# Side-chain changes in a minibinder against the YbaK/prolyl-tRNA synthetase associated region

The target was the YbaK/prolyl-tRNA synthetase associated region from Rhodomicrobium.

Target sequence: MNDWRAFFGLLTSLGIAYETVEHEEVHTAQGLANRDMSLWEFPVKNIVVEDKAKQLYLVTMHLLTPPLDLKALAKQLGADGRFSFASPETMGAALKVLPGSVTPFALVNDTERRVRPIFDERMCASKTVSAHPLVNTMTTTIAIDDLMRLLGVNGHEPRWCALPLKVQPVS

Starting binder sequence: SDYLLEFLNELLSYTEAAKKMDTSDDLKKLSKRLEKIADEYNKIDKSDPEAREKIYDKLDEFFDAMQKFIN

A model of the two together, with the target as the first chain:
């Protein structure tokens, strides 16, 4: 498991400016959402799923996004069959993260490009993104353009999607 | 080869891991729903396609509900 010091070292070596807030341990998106959200323009939550062919997807969206329609998403992406949630063992092998610490920053650990990044298209309109730096006691903010540079370390190309929601608001 | 048992076991394992990190009443209630689905699975005729589809639908509803406890 890479520690957060090595990750910050990587950001520094790439010339990526970042700001980090330390906080109490957070295990879930709801726990993070209970904090003062005004600090972050686009704080994220993540789901790691796999299809029947064992292809991994990291789905990154705004922290306050309602539940996704994961069946619709699998169809939209051309996935093989339905999704399963990736096991802790699978996440550890591919991304070097534990449950509760999943982050798009962990793609720097995916040297074989096993994981396809699926990003909420709304992130394109944000100047910055805020995510765990491989540890759930911190939240680190970088520019969206710098997130793209970070993904370039292992050659990841994110797919930007309008993420389908499970329940549509009654209009 | 039993996709239904595999799905159930995956969800049981994932929920157990989540309970170590999240002590909320919402997760406890959701975990109890999964336990009930597991009990139903043990009671059905495993060769009955309609019974199997009903279990699958309940597991799928649980799968979608589990999203909010994932990060």
């Amino acid at each position: 498991m890479n520690d957060w010091r090595a990750f910050f070292g990587l950001l520094t070596s790439l010339g990526i400016a970042y700001e980090t807030v330390e906080h109490e341990e957070v295990h879930t998106a709801q726990g993070l959402a209970n904090r003062d959200m005004s600090l972050w323009e686009f704080p994220v939550k993540n789901i790691v799923v796999e299809d029947k062919a064992k292809q991994l997807y990291l789905v990154t969206m705004h922290l306050l996004t309602p539940p996704l329609d994961l069946k619709a998403l699998a169809k939209q992406l051309g996935a093989d069959g339905r999704f399963s949630f990736a096991s802790p063992e699978t996440m550890g092998a591919a991304l070097k993260v534990l449950p509760g610490s999943v982050t798009p920053f962990a793609l720097v650990n995916d040297t074989e490009r096993r994981v396809r990044p699926i990003f909420d298209e709304r992130m394109c309109a944000s100047k910055t993104v805020s995510a765990h730096p491989l540890v759930n006691t911190m939240t680190t903010t970088i520019a969206i353009d710098d997130l793209m540079r970070l993904l370039g370390v292992n050659g990841h190309e994110p797919r930007w999607c309008a993420l389908p929601l499970k329940v549509q608001p009654v209009s | 080869s039993d996709y239904l048992l595999e799905f159930l076991n995956e969800l049981l394992s994932y929920t157990e891991a989540a309970k170590k990190m999240d002590t909320s009443d919402d997760l406890k209630k959701l975990s109890k729903r999964l336990e009930k689905i597991a009990d139903e699975y043990n009671k059905i005729d495993k060769s009955d396609p309609e019974a199997r589809e009903k279990i699958y639908d309940k597991l799928d509803e649980f799968f979608d509900a589990m999203q909010k406890f994932i990060n």

All structures were computer models, and all effects on binding were predicted from them rather than measured.

## Helix 3 and the binder's loops

The first candidate changed Y to K at position 56, where the tyrosine lay against target R82. Predicted binding was reduced, and the starting sequence remained the working design. No reliable pose emerged, but a lysine would plausibly repel the arginine that the ring had supported.

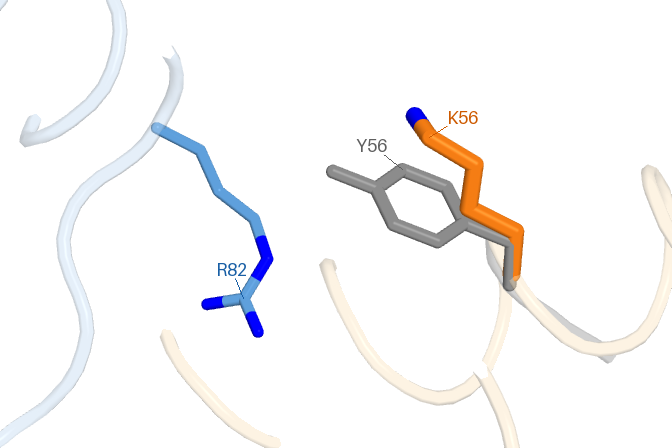
Y to K at position 56, overlaid on the earlier pose near target R82, with the old side chain gray, the new one orange and target residues blue. Only one of the repeated predictions is pictured each time, with dashes for its possible hydrogen bonds; the text goes by what most predictions agree on, which may be fewer bonds.

The next candidate combined Q to M at position 67 with N to L at position 71. Binder Q67 touched target I47, P67, L68 and L70 and hydrogen-bonded to the L68 backbone, while binder N71 shared a backbone hydrogen bond with target G100. Together the changes reduced predicted binding. The binder could not be placed with confidence, and neither change could be blamed alone.

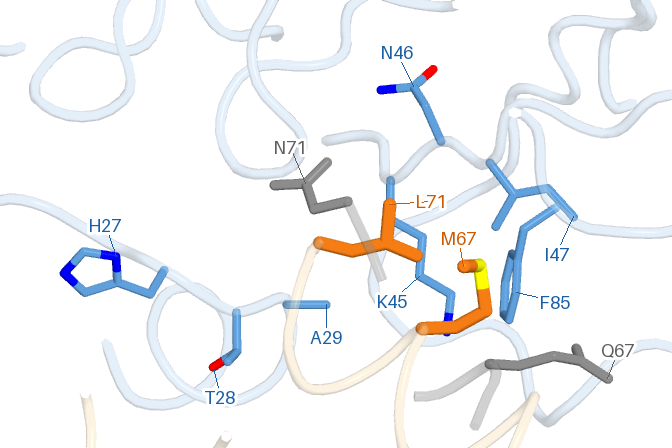
Q to M at position 67 and N to L at position 71, with target T28, N46, I47 and F85.

Changing D to F at position 60 replaced an aspartate that formed a salt bridge with target K71. Predicted binding fell. The new contacts were uncertain, although loss of the charge pair was a likely cost.

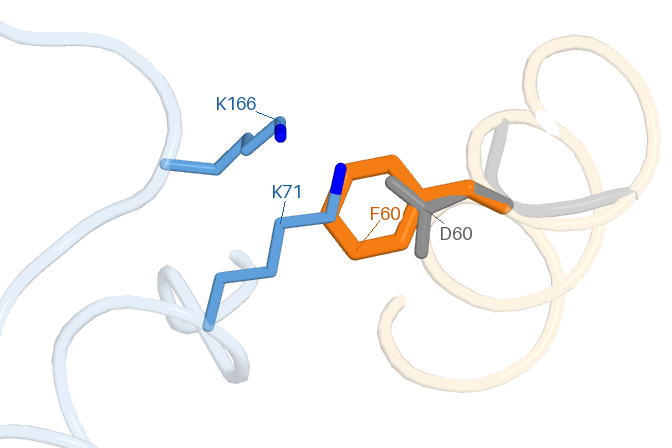
D to F at position 60, overlaid on the earlier pose beside target K71 and K166.

D to T at position 22 altered a loop residue that only grazed target T28. This also reduced predicted binding. No dependable pose resulted, and so faint a contact did not explain the loss.

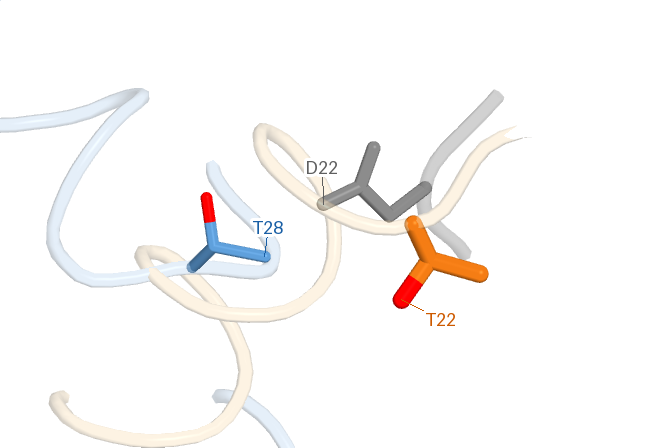
D to T at position 22, overlaid on the earlier pose near target T28.

## Around the target loop from R82 to F85

In helix 3, F to Q at position 63 replaced a ring that rested on target L70, F83, S84 and F85. Predicted binding was greatly improved, and this became the working design. The glutamine still touched L70 and F85 and added a hydrogen bond to the F83 backbone, suggesting that this loop suited a partner for its exposed main chain. Elsewhere, binder E6 gained a salt bridge with target K52, and binder Q67 lost contact with target I47.

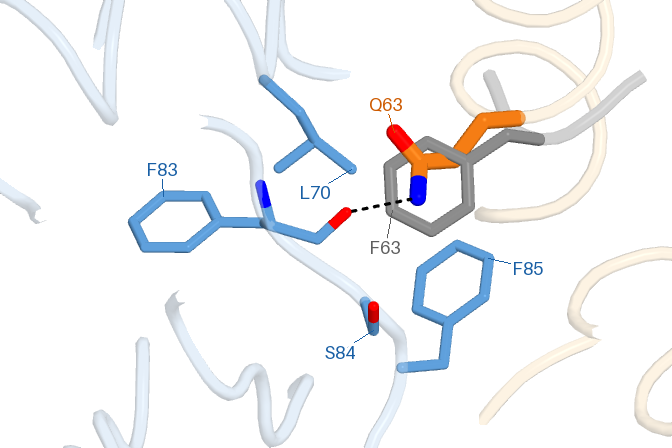
F to Q at position 63, with target L70, F83, S84 and F85.

Another candidate paired D to R at position 64 with M to N at position 66. The aspartate formed a salt bridge with target K166 and a hydrogen bond to the target L70 backbone, despite lying near target D69; the methionine touched target F85. Predicted binding dropped sharply, with no trustworthy pose. Charge reversal beside the lysine, loss of nonpolar contact with F85, or both could have been responsible.

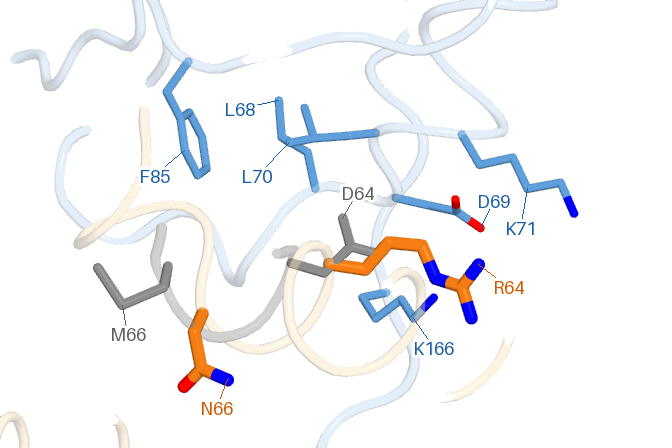
D to R at position 64 and M to N at position 66, overlaid on the earlier pose with target D69, L70, F85 and K166.

In helix 1, E to N at position 10 replaced a glutamate that paired with target R82 and hydrogen-bonded to target S84. The result was a large improvement in predicted binding, and the change was kept. The asparagine bonded to both S84 and target E50, an acid that probably accepted a neutral amide more readily than another negative charge. Binder Y3 also gained contacts with target K52 and the R82 backbone, while binder E6 switched from K52 to target K54.

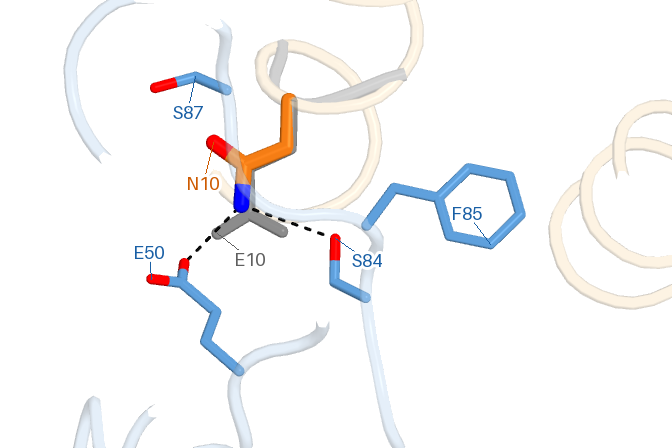
E to N at position 10, with the old binder overlaid on the new pose near target E50, S84 and F85.

F to L at position 7 removed a ring that lay across target R82 and S84. Predicted binding was greatly reduced. The leucine reached only S84, and binder D60 lost its salt bridge with target K71, although binder E53 gained one with R82. The shorter, branched side chain may have lacked the reach to support the arginine.

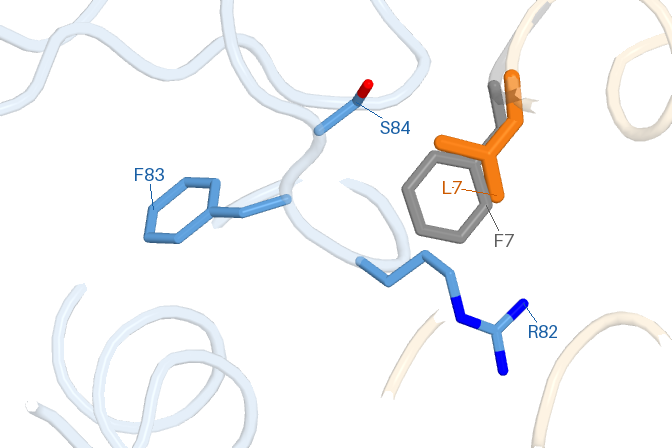
F to L at position 7, with target R82, F83 and S84.

## The binder's C-terminal end

Q to E at position 67 put an acid in place of the amide that touched target P67, L68 and L70 and bonded to the L68 backbone. A large reduction in predicted binding followed. The glutamate kept a hydrogen bond to L68 but packed only against P67, probably because a charge was poorly accommodated beside the leucines.

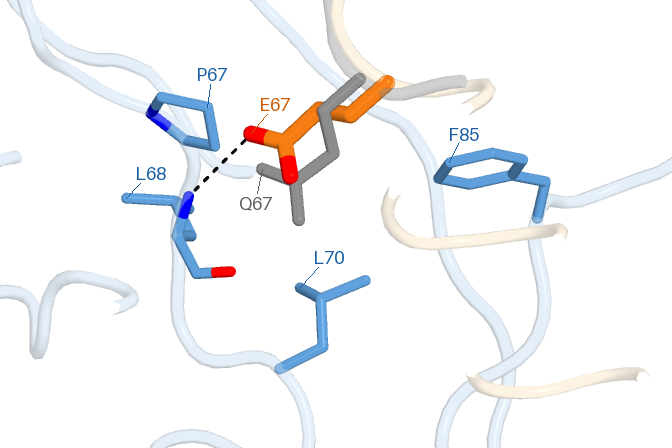
Q to E at position 67, with target P67, L68 and L70.

The same glutamine, with the same contacts, was next replaced by changing Q to W at position 67. Predicted binding was essentially unchanged, so the glutamine stayed. The tryptophan spread over target K45, M61, P66, P67 and L68 and bonded to the target T65 backbone. Its broader surface may only have compensated for losing the L68 hydrogen bond and the contact with target L70.

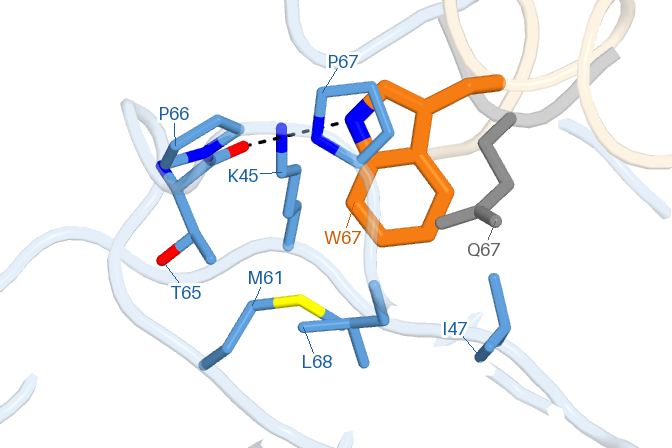
Q to W at position 67, with target K45, M61, T65, P66, P67 and L68.

N to F at position 71 changed the terminal residue, which now touched target K45, hydrogen-bonded to target N46 and made backbone bonds with target G100 and S101. Predicted binding stayed about level, and the change was not adopted. The ring settled against target M91, P99 and G100, apparently trading polar contacts for packing of similar value.

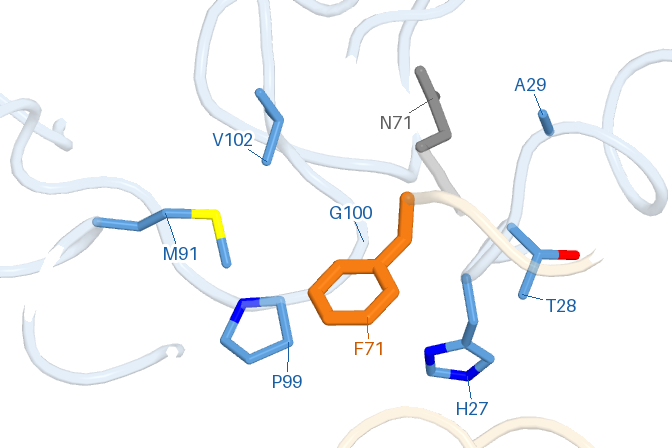
N to F at position 71, with target M91, P99 and G100.

## Across the face of helices 1 and 3

One candidate joined Y to I at position 14 with Q to Y at position 63. Binder Y14 rested on target F85, M91 and P99; binder Q63 touched target L70, S84 and F85 and bonded to the backbones of target F83 and F85. The pair greatly reduced predicted binding. The binder shifted, leaving the isoleucine brushing target V167 and the new tyrosine against target K166 and V167. Losing both holds around F85 probably mattered, but the two effects could not be separated.

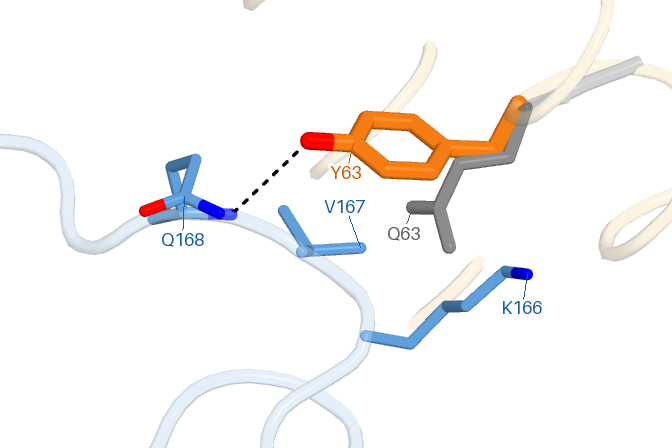
Q to Y at position 63, with the old binder overlaid on the new pose near target K166, V167 and Q168.

F to L at position 69 altered a helix 3 residue in only marginal contact with target T28. Predicted binding was reduced. The leucine made no consistent target contact, and the interface offered little explanation.

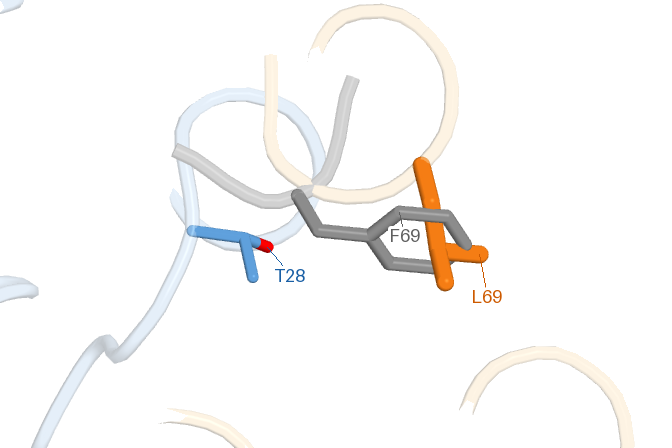
F to L at position 69, near target T28.

Y to M at position 3 replaced a helix 1 tyrosine that lay against target K52 and R82 and bonded to the R82 backbone. Predicted binding declined steeply. The methionine retained only the K52 contact, suggesting that the site benefited from a ring bearing a hydrogen-bonding group.

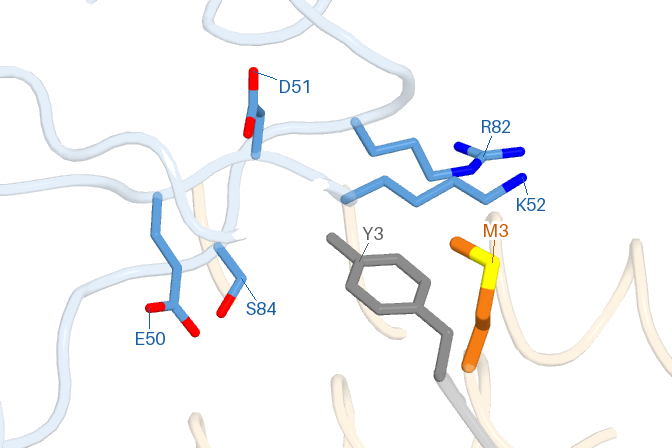
Y to M at position 3, with target E50, K52, R82 and S84.

D to Y at position 57 enlarged a helix 3 residue that scarcely reached target K71. This greatly reduced predicted binding. The tyrosine touched target K71 and R82 and bonded to the target F83 backbone, but the binder adopted a different pose. These contacts probably came at the expense of the earlier arrangement.

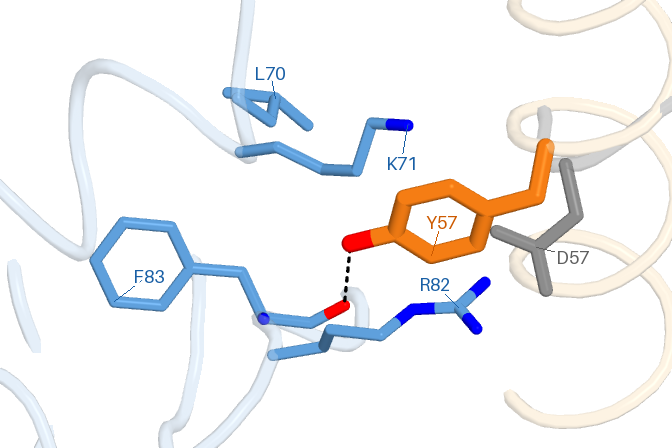
D to Y at position 57, with the old binder overlaid on the new pose near target K71, R82 and F83.

F to M at position 7 was combined with I to Y at position 70. The phenylalanine contacted target R82 and S84, and the isoleucine, just beyond helix 3, contacted target I47 and F85. Predicted binding improved, and both changes entered the working design. Unlike leucine, the flexible methionine reached both R82 and S84. The tyrosine kept the isoleucine's partners, added target N46 and bonded to the target V48 backbone. Binder Y3 also gained contact with target D51 and bonds to the backbones of target E50 and S84. The added bonds may have helped, but neither change was tested alone.

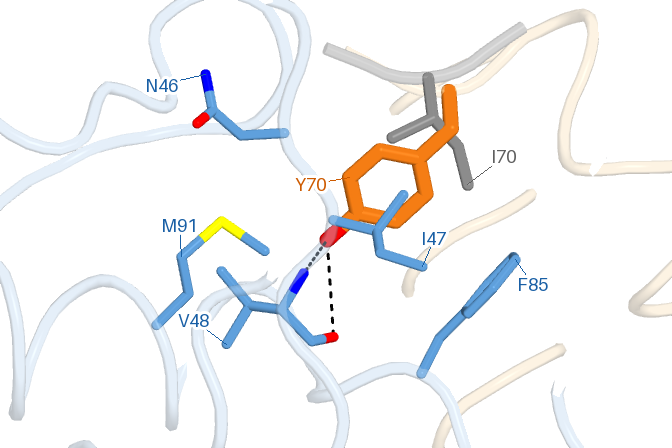
I to Y at position 70, with target N46, I47, V48 and F85.

## The whole interface

The best design carried F to M at position 7, E to N at position 10, F to Q at position 63 and I to Y at position 70. Its interface was modelled with confidence, and its predicted binding was greatly improved over the start.

Final binder sequence: SDYLLEMLNNLLSYTEAAKKMDTSDDLKKLSKRLEKIADEYNKIDKSDPEAREKIYDKLDEFQDAMQKFYN

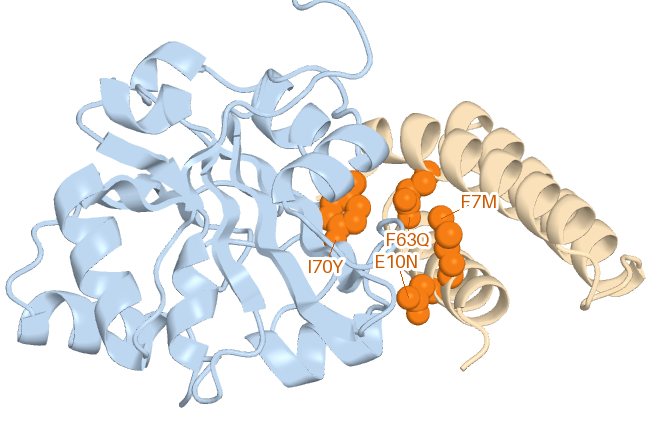
The final complex, with the target pale blue, the binder pale orange and side chains that differ from the start as orange spheres.

The predictions favored a binder that surrounded target F85 with nonpolar surface while hydrogen-bonding to the nearby backbone. Binder L11, Y14, M66 and Y70 supplied the packing, and neutral amides at positions 10 and 63, each a large gain as a single change, supplied hydrogen bonds. Near target R82, the favored binder residues were tyrosines at positions 3 and 56 and a nonpolar side chain at position 7 long enough to reach the arginine. Acids at binder positions 6, 53, 60 and 64 complemented target K54, R82, K71 and K166.

Binder position 67 accepted glutamine or tryptophan but not glutamate, and aromatic rings at positions 67 and 71 brought no predicted gain. The predictions argued against removing the acid facing target K71, placing lysine beside target R82, or adding bulk that displaced the binder, as at position 57. They also favored keeping binder D22 and F69, even though these hardly met the target.